Scientist: What is the target?

Colleague: A Tepidimonas phage tail assembly chaperone protein, annotated as E, 41 or 14, possibly just one domain of it.

Scientist: And the site?

Colleague: A helical surface including Trp38, Ile42, Arg45 and Phe86, plus the tail ending at Pro96. The structures and outcomes here are all computed, and no experiment confirms them.

Scientist: The target sequence is: MDQQPATMAPQTVRVQLSSPIEINGAKVGYITMREPVWDDIIAARRNRTADEAERDVLLFASLTETPPEVIRRLPLRDVKRLQKAFDELSGEDFLP

Our starting antibody Fv is: VH: QVQLQESGGGLVQPRGSLKLSCAASGFTLSFFTMNWVRQAPGKGLEWVARINSKRNSYATYYADSVRDRFTISRDDSQSMLYLQMNNLKTEDTGIYYCVRFSYLSMELYWGQGTTLTVSS VL: DIQLTQSPSSLAVSAGEKVTMNCKSSQNVFYSDAGINLLAWYRQKPGQSPKLLIYWANELQSGVPDRFTGSGSGTDFTLTISSVQAEDLAVYYCKQSYSLWTFGGGTKLEIK

Numbering runs sequentially along each chain. H: marks the heavy chain, L: the light, and target residues have no prefix. What does H:phenylalanine 32 to isoleucine do?

Colleague: It gives a predicted gain and becomes the running best. Both side chains rest against Asp87, but H:Arg100 now forms a salt bridge with that aspartate. The smaller residue may leave room for the pairing.

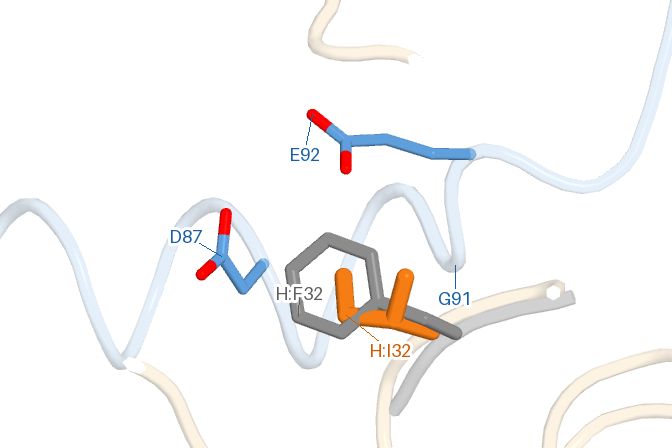
H:phenylalanine 32 to isoleucine near target Asp87, Gly91 and Glu92, with the old side chain gray, the new orange and target residues blue. In every panel, a dashed line is a polar contact in that particular model; a bond that most other predictions lack is treated as absent in the text.

Scientist: What about H:phenylalanine 31 to threonine?

Colleague: Predicted binding is reduced. The ring lies across Lys84, Asp87 and Glu88, whereas threonine misses Lys84. A broad side chain probably covers this helix better, so phenylalanine stays.

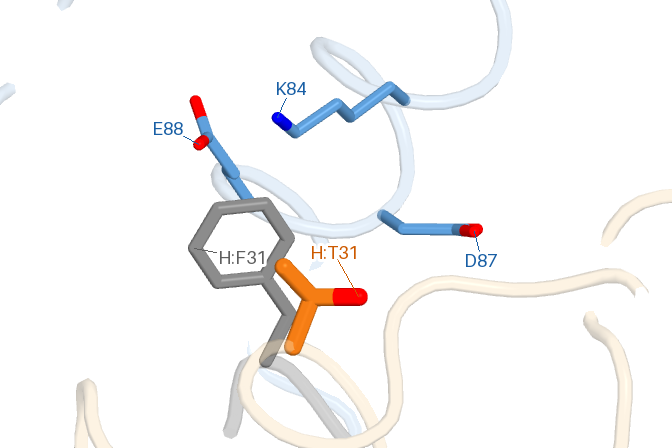
H:phenylalanine 31 to threonine, with Lys84, Asp87 and Glu88.

Scientist: And H:isoleucine 32 to asparagine with L:serine 62 to tyrosine?

Colleague: The modelled interface deteriorates. Asparagine gives up the Asp87 contact, and tyrosine leans on Asp51 and Glu52 without serine's hydrogen bonds to Glu52 and Arg55. Either loss could be responsible.

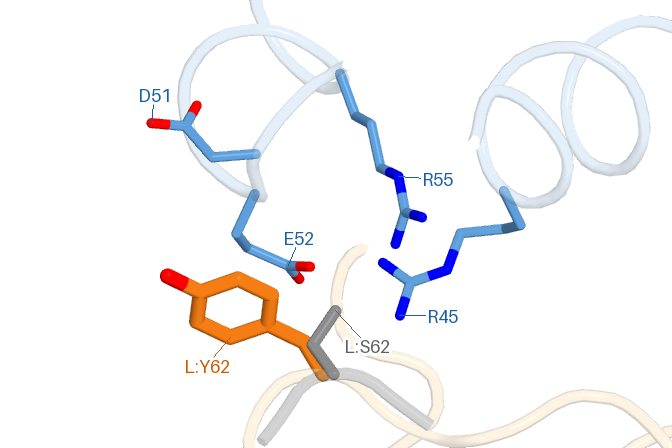
L:serine 62 to tyrosine, with Arg45, Asp51, Glu52 and Arg55.

Scientist: Suppose we combine H:threonine 33 to tyrosine, H:serine 53 to asparagine, H:serine 102 to asparagine and L:tryptophan 101 to isoleucine?

Colleague: That brings a large predicted loss. H:Thr33 and H:Ser53 both hydrogen-bond to Asp93, and H:Thr33 also pairs with the Gly91 backbone. Those bonds vanish, and only the tyrosine holds a steady contact, with Glu92. The tail may fit poorly against bulkier residues here.

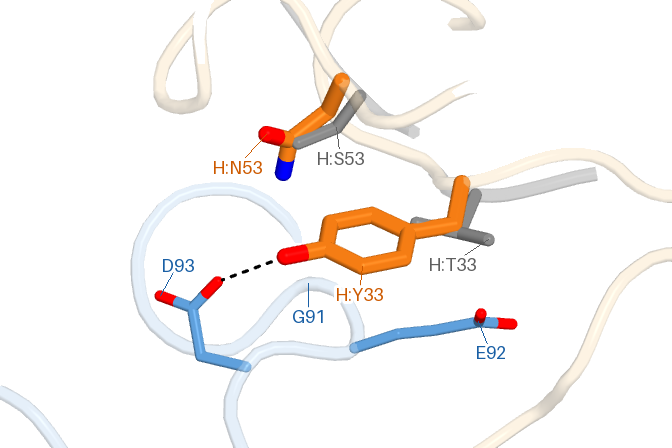
H:threonine 33 to tyrosine and H:serine 53 to asparagine, with Gly91, Glu92 and Asp93.

Scientist: How about H:asparagine 52 to tyrosine, H:arginine 55 to isoleucine, H:arginine 100 to tyrosine and H:phenylalanine 101 to isoleucine?

Colleague: This candidate is a far poorer predicted binder, and its placement is too uncertain to read contacts from. It removes the arginines that pair with Glu35 and Asp87, but no single mutation can be blamed.

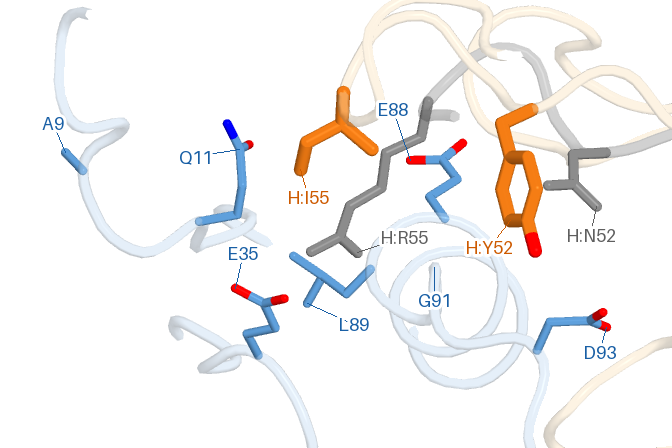
H:arginine 55 to isoleucine and H:asparagine 52 to tyrosine, with target residues including Glu35, Leu89 and Asp93.

Scientist: What happens with H:asparagine 56 to proline and L:glycine 35 to leucine?

Colleague: Predicted binding is essentially unchanged, and neither is kept. Proline drops asparagine's contact with Asp93, while leucine grazes Arg46, which glycine does not reach. Both effects may be minor, or they may cancel.

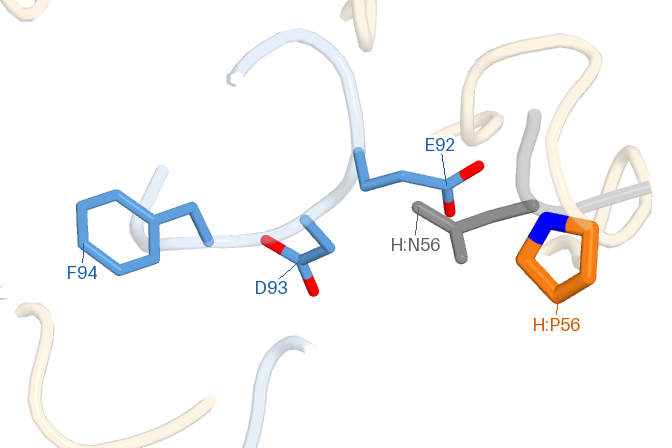
H:asparagine 56 to proline, with Glu92, Asp93 and Phe94.

Scientist: Take H:threonine 28 to aspartate, H:arginine 100 to tyrosine, H:phenylalanine 101 to isoleucine and L:leucine 38 to tryptophan.

Colleague: The modelled interface deteriorates sharply. Aspartate gains a salt bridge with Lys84, isoleucine meets Leu95, and tryptophan presses on Trp38 and Leu95. However, the Asp87 salt bridge goes, and L:Tyr31 and L:Ala34 lose Trp38. The new contacts apparently fail to compensate.

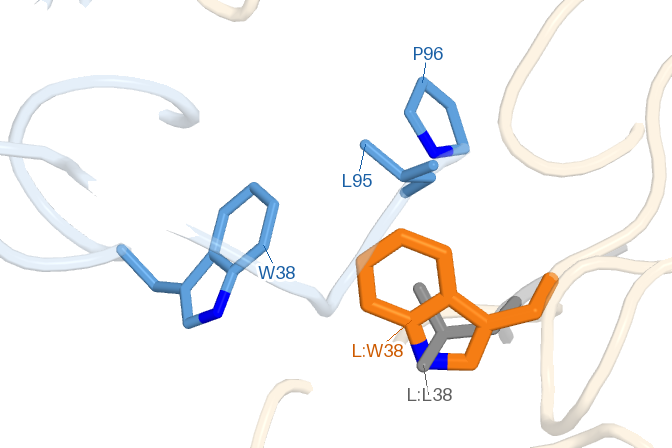
L:leucine 38 to tryptophan, with Trp38, Leu95 and Pro96.

Scientist: And H:serine 53 to glycine, H:leucine 104 to glycine, L:isoleucine 36 to leucine and L:leucine 38 to phenylalanine?

Colleague: They are predicted to weaken binding greatly. H:Gly104 keeps the backbone hydrogen bond to Arg45 but has no side chain to pack against Phe60 and Phe86, and H:Gly53 loses the bonds to Asp93. L:Phe38 reaches Trp38 as L:Leu36 leaves it. Uncovering the target's phenylalanines is one plausible cost.

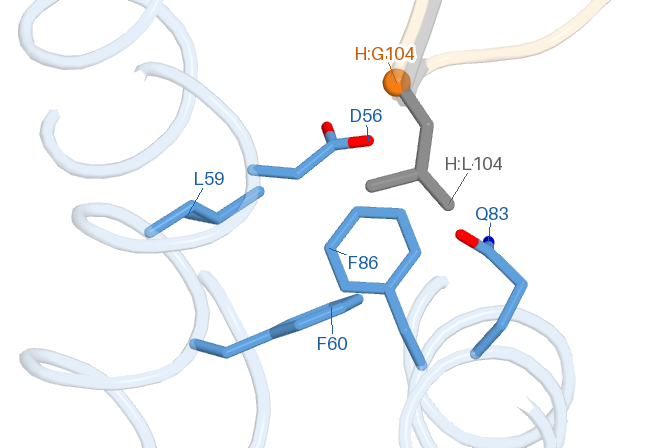
H:leucine 104 to glycine, with Asp56, Leu59, Phe60, Gln83 and Phe86.

Scientist: What of H:threonine 33 to valine, H:asparagine 52 to histidine, H:serine 105 to threonine and L:isoleucine 36 to leucine?

Colleague: Predicted binding is improved, and all four enter the running best. Valine keeps the Gly91 backbone bond and sits against Glu92. Histidine and the neighboring H:Ser53 now hydrogen-bond to Glu92 instead of engaging Asp93. Contacts at the other two positions hardly change. Gathering donors around Glu92 may explain the gain, though the credit belongs to the set.

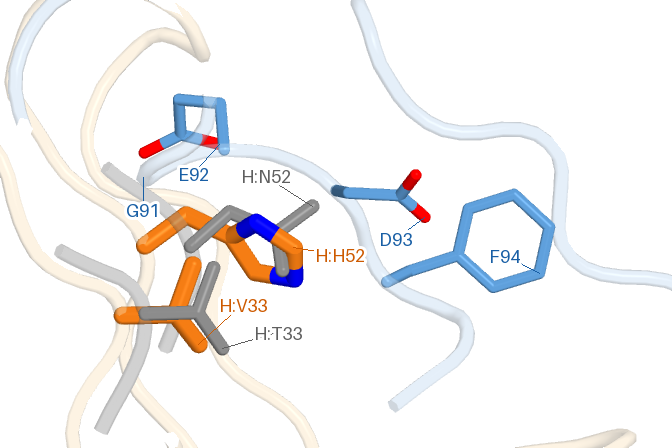
H:threonine 33 to valine and H:asparagine 52 to histidine, with Gly91, Glu92, Asp93 and Phe94.

Scientist: How do H:phenylalanine 101 to glutamine and L:leucine 38 to glutamine fare?

Colleague: They give a predicted loss. Neither residue at H:101 contacts the target steadily, but L:Gln38 gives up leucine's packing on Leu95, and H:Tyr103 loses Ile41. A polar amide may suit this oily patch poorly.

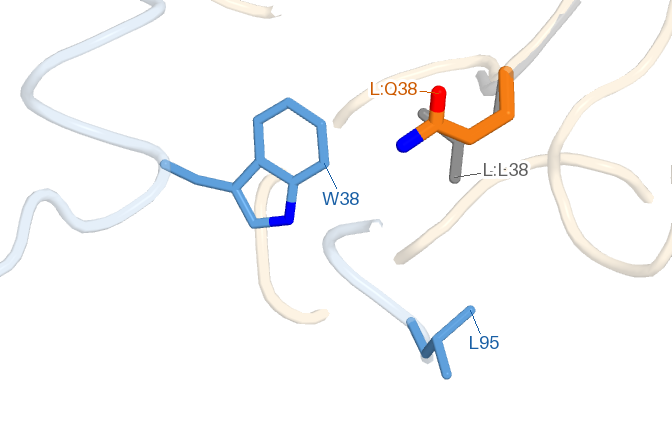
L:leucine 38 to glutamine, with Trp38 and Leu95.

Scientist: Consider H:serine 53 to phenylalanine, H:tyrosine 103 to glycine, L:alanine 34 to valine and L:leucine 100 to alanine.

Colleague: Predicted binding is greatly reduced. H:Tyr103 bridges Trp38, Ile41 and Phe86 to the tail, hydrogen-bonding with Asp93 and the Leu95 backbone; glycine does none of this. H:Phe53 also forfeits the Glu92 bonds. These losses probably dominate, since the mutated light-chain positions keep their previous roles.

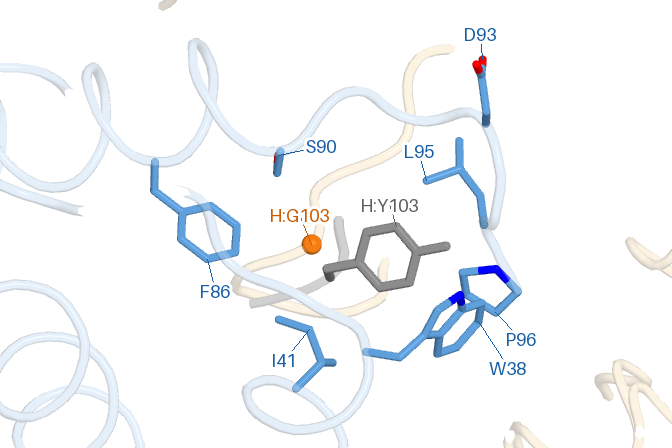
H:tyrosine 103 to glycine, with target residues including Trp38, Ile41, Phe86, Asp93 and Leu95.

Scientist: And H:valine 33 to leucine, H:threonine 105 to tryptophan, L:tyrosine 31 to phenylalanine and L:serine 99 to tryptophan?

Colleague: The result is a much poorer predicted binder. Leucine trades the Gly91 bond for one to Glu92, L:Phe31 lacks tyrosine's Leu95 contact, and neither tryptophan packs firmly. H:Leu104 loses its backbone bond to Arg45, perhaps displaced by its bulky new neighbor.

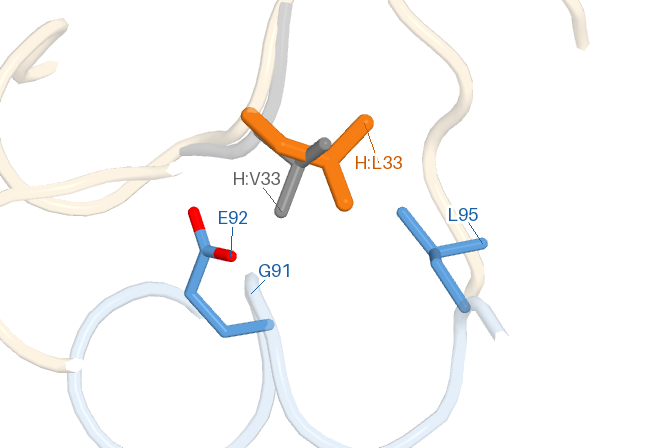
H:valine 33 to leucine, with Gly91, Glu92 and Leu95.

Scientist: What does L:leucine 36 to arginine do alone?

Colleague: It is predicted to weaken binding. Arginine keeps Ile42 but loses Trp38, and nearby light-chain links to Arg45, Arg46 and Glu52 break. A positive charge probably sits badly on a hydrophobic patch flanked by arginines.

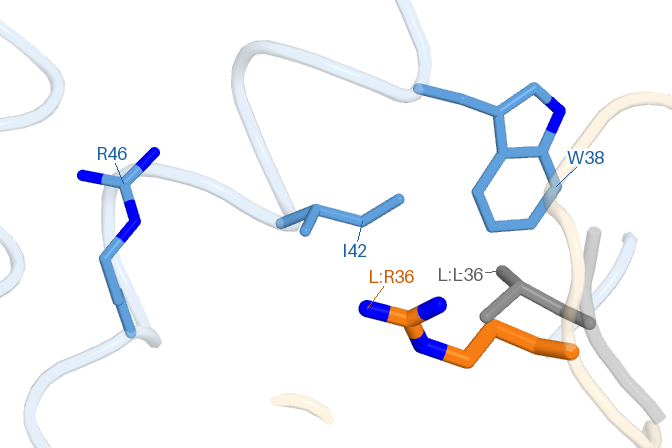
L:leucine 36 to arginine, with Trp38, Ile42 and Arg46.

Scientist: How about H:phenylalanine 101 to proline with H:tyrosine 103 to lysine?

Colleague: The modelled interface improves, and both join the running best. Proline nestles against Leu95 and Pro96, where phenylalanine has no steady contact. Lysine gives up Phe86 but retains Trp38, Ile41 and Leu95, while forming a salt bridge with Asp93 and bonding to the Gly91 and Asp93 backbones. Its long stem and charged tip seem to suit this mixed surface, though proline's share cannot be separated.

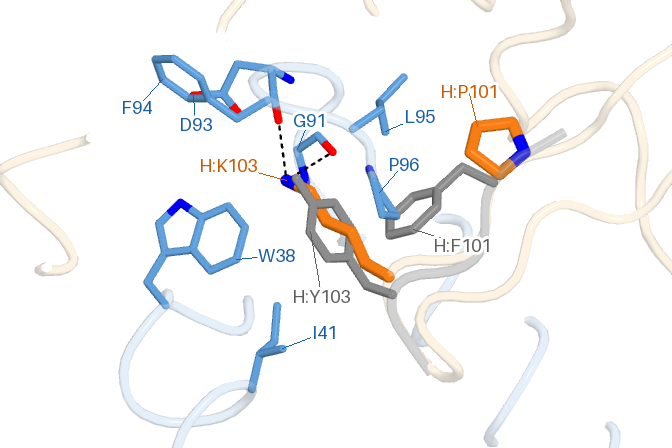
H:tyrosine 103 to lysine and H:phenylalanine 101 to proline, with target residues including Trp38, Ile41, Asp93, Leu95 and Pro96.

Scientist: And L:serine 97 to lysine?

Colleague: That produces a predicted loss. Serine fits against Pro96, whereas lysine finds no stable partner, and heavy-chain hydrogen bonds to Ser90 and Glu92 disappear. The longer side chain may disturb the tail.

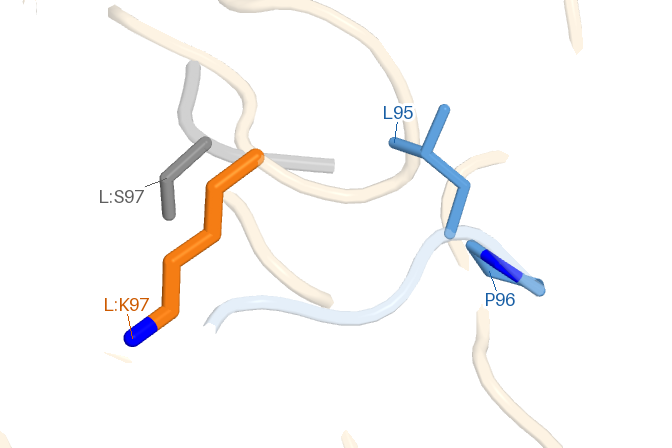
L:serine 97 to lysine, with Leu95 and Pro96.

Scientist: What about H:arginine 55 to leucine?

Colleague: Predicted binding stays about level, so arginine remains. Leucine touches Glu92 but loses the Glu35 salt bridge and the bonds to the Leu89 and Ser90 backbones. Those polar links appear replaceable.

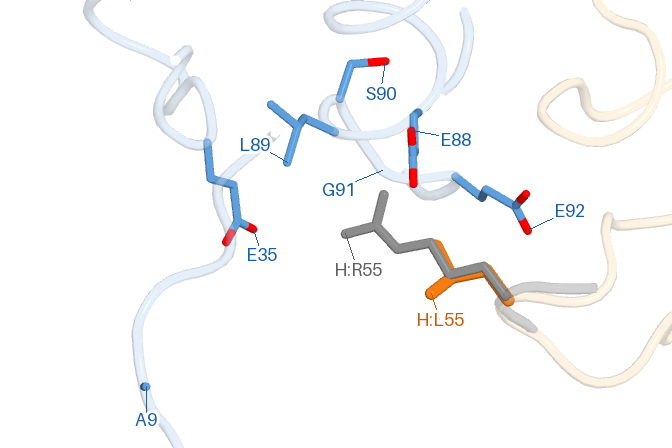
H:arginine 55 to leucine, with target residues including Glu35, Leu89, Ser90 and Glu92.

Scientist: Which candidate is best overall?

Colleague: The one carrying H:Ile32, H:Val33, H:His52, H:Pro101, H:Lys103, H:Thr105 and L:Leu36. It is a far better predicted binder than the start, with a confidently modelled interface.

Its sequence is: VH: QVQLQESGGGLVQPRGSLKLSCAASGFTLSFIVMNWVRQAPGKGLEWVARIHSKRNSYATYYADSVRDRFTISRDDSQSMLYLQMNNLKTEDTGIYYCVRPSKLTMELYWGQGTTLTVSS VL: DIQLTQSPSSLAVSAGEKVTMNCKSSQNVFYSDAGLNLLAWYRQKPGQSPKLLIYWANELQSGVPDRFTGSGSGTDFTLTISSVQAEDLAVYYCKQSYSLWTFGGGTKLEIK

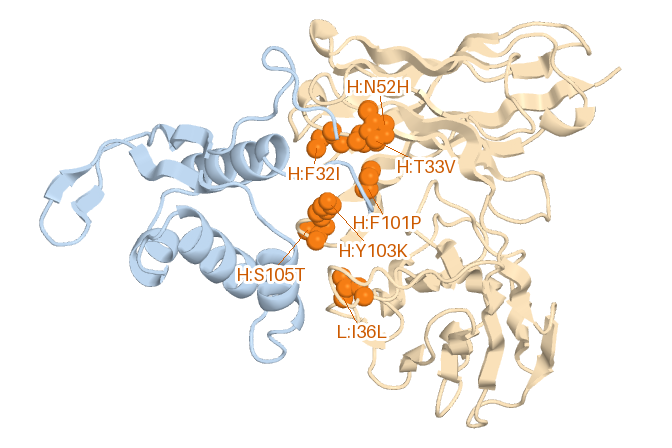
The final complex, with the target pale blue, the binder pale orange and side chains that differ from the start as orange spheres.

Scientist: So what does this target want from a binder?

Colleague: The predictions favor hydrophobic cover on the helices: H:Phe31 over Lys84, H:Leu104 against Phe60 and Phe86, and L:Leu36 on Trp38 and Ile42. Acidic residues take polar partners, with H:Arg100 at Asp87 beside the trimmer H:Ile32, H:His52 and H:Ser53 at Glu92, and the long H:Lys103 at Asp93. Compact H:Val33, H:Pro101 and L:Ser97 cradle the tail.

The predictions disfavor shrinking H:31, or placing arginine at L:36 or lysine at L:97. With less certainty, because the mutations come in groups, they also argue against glycine at H:103 or H:104 and extra bulk at H:33 or H:53.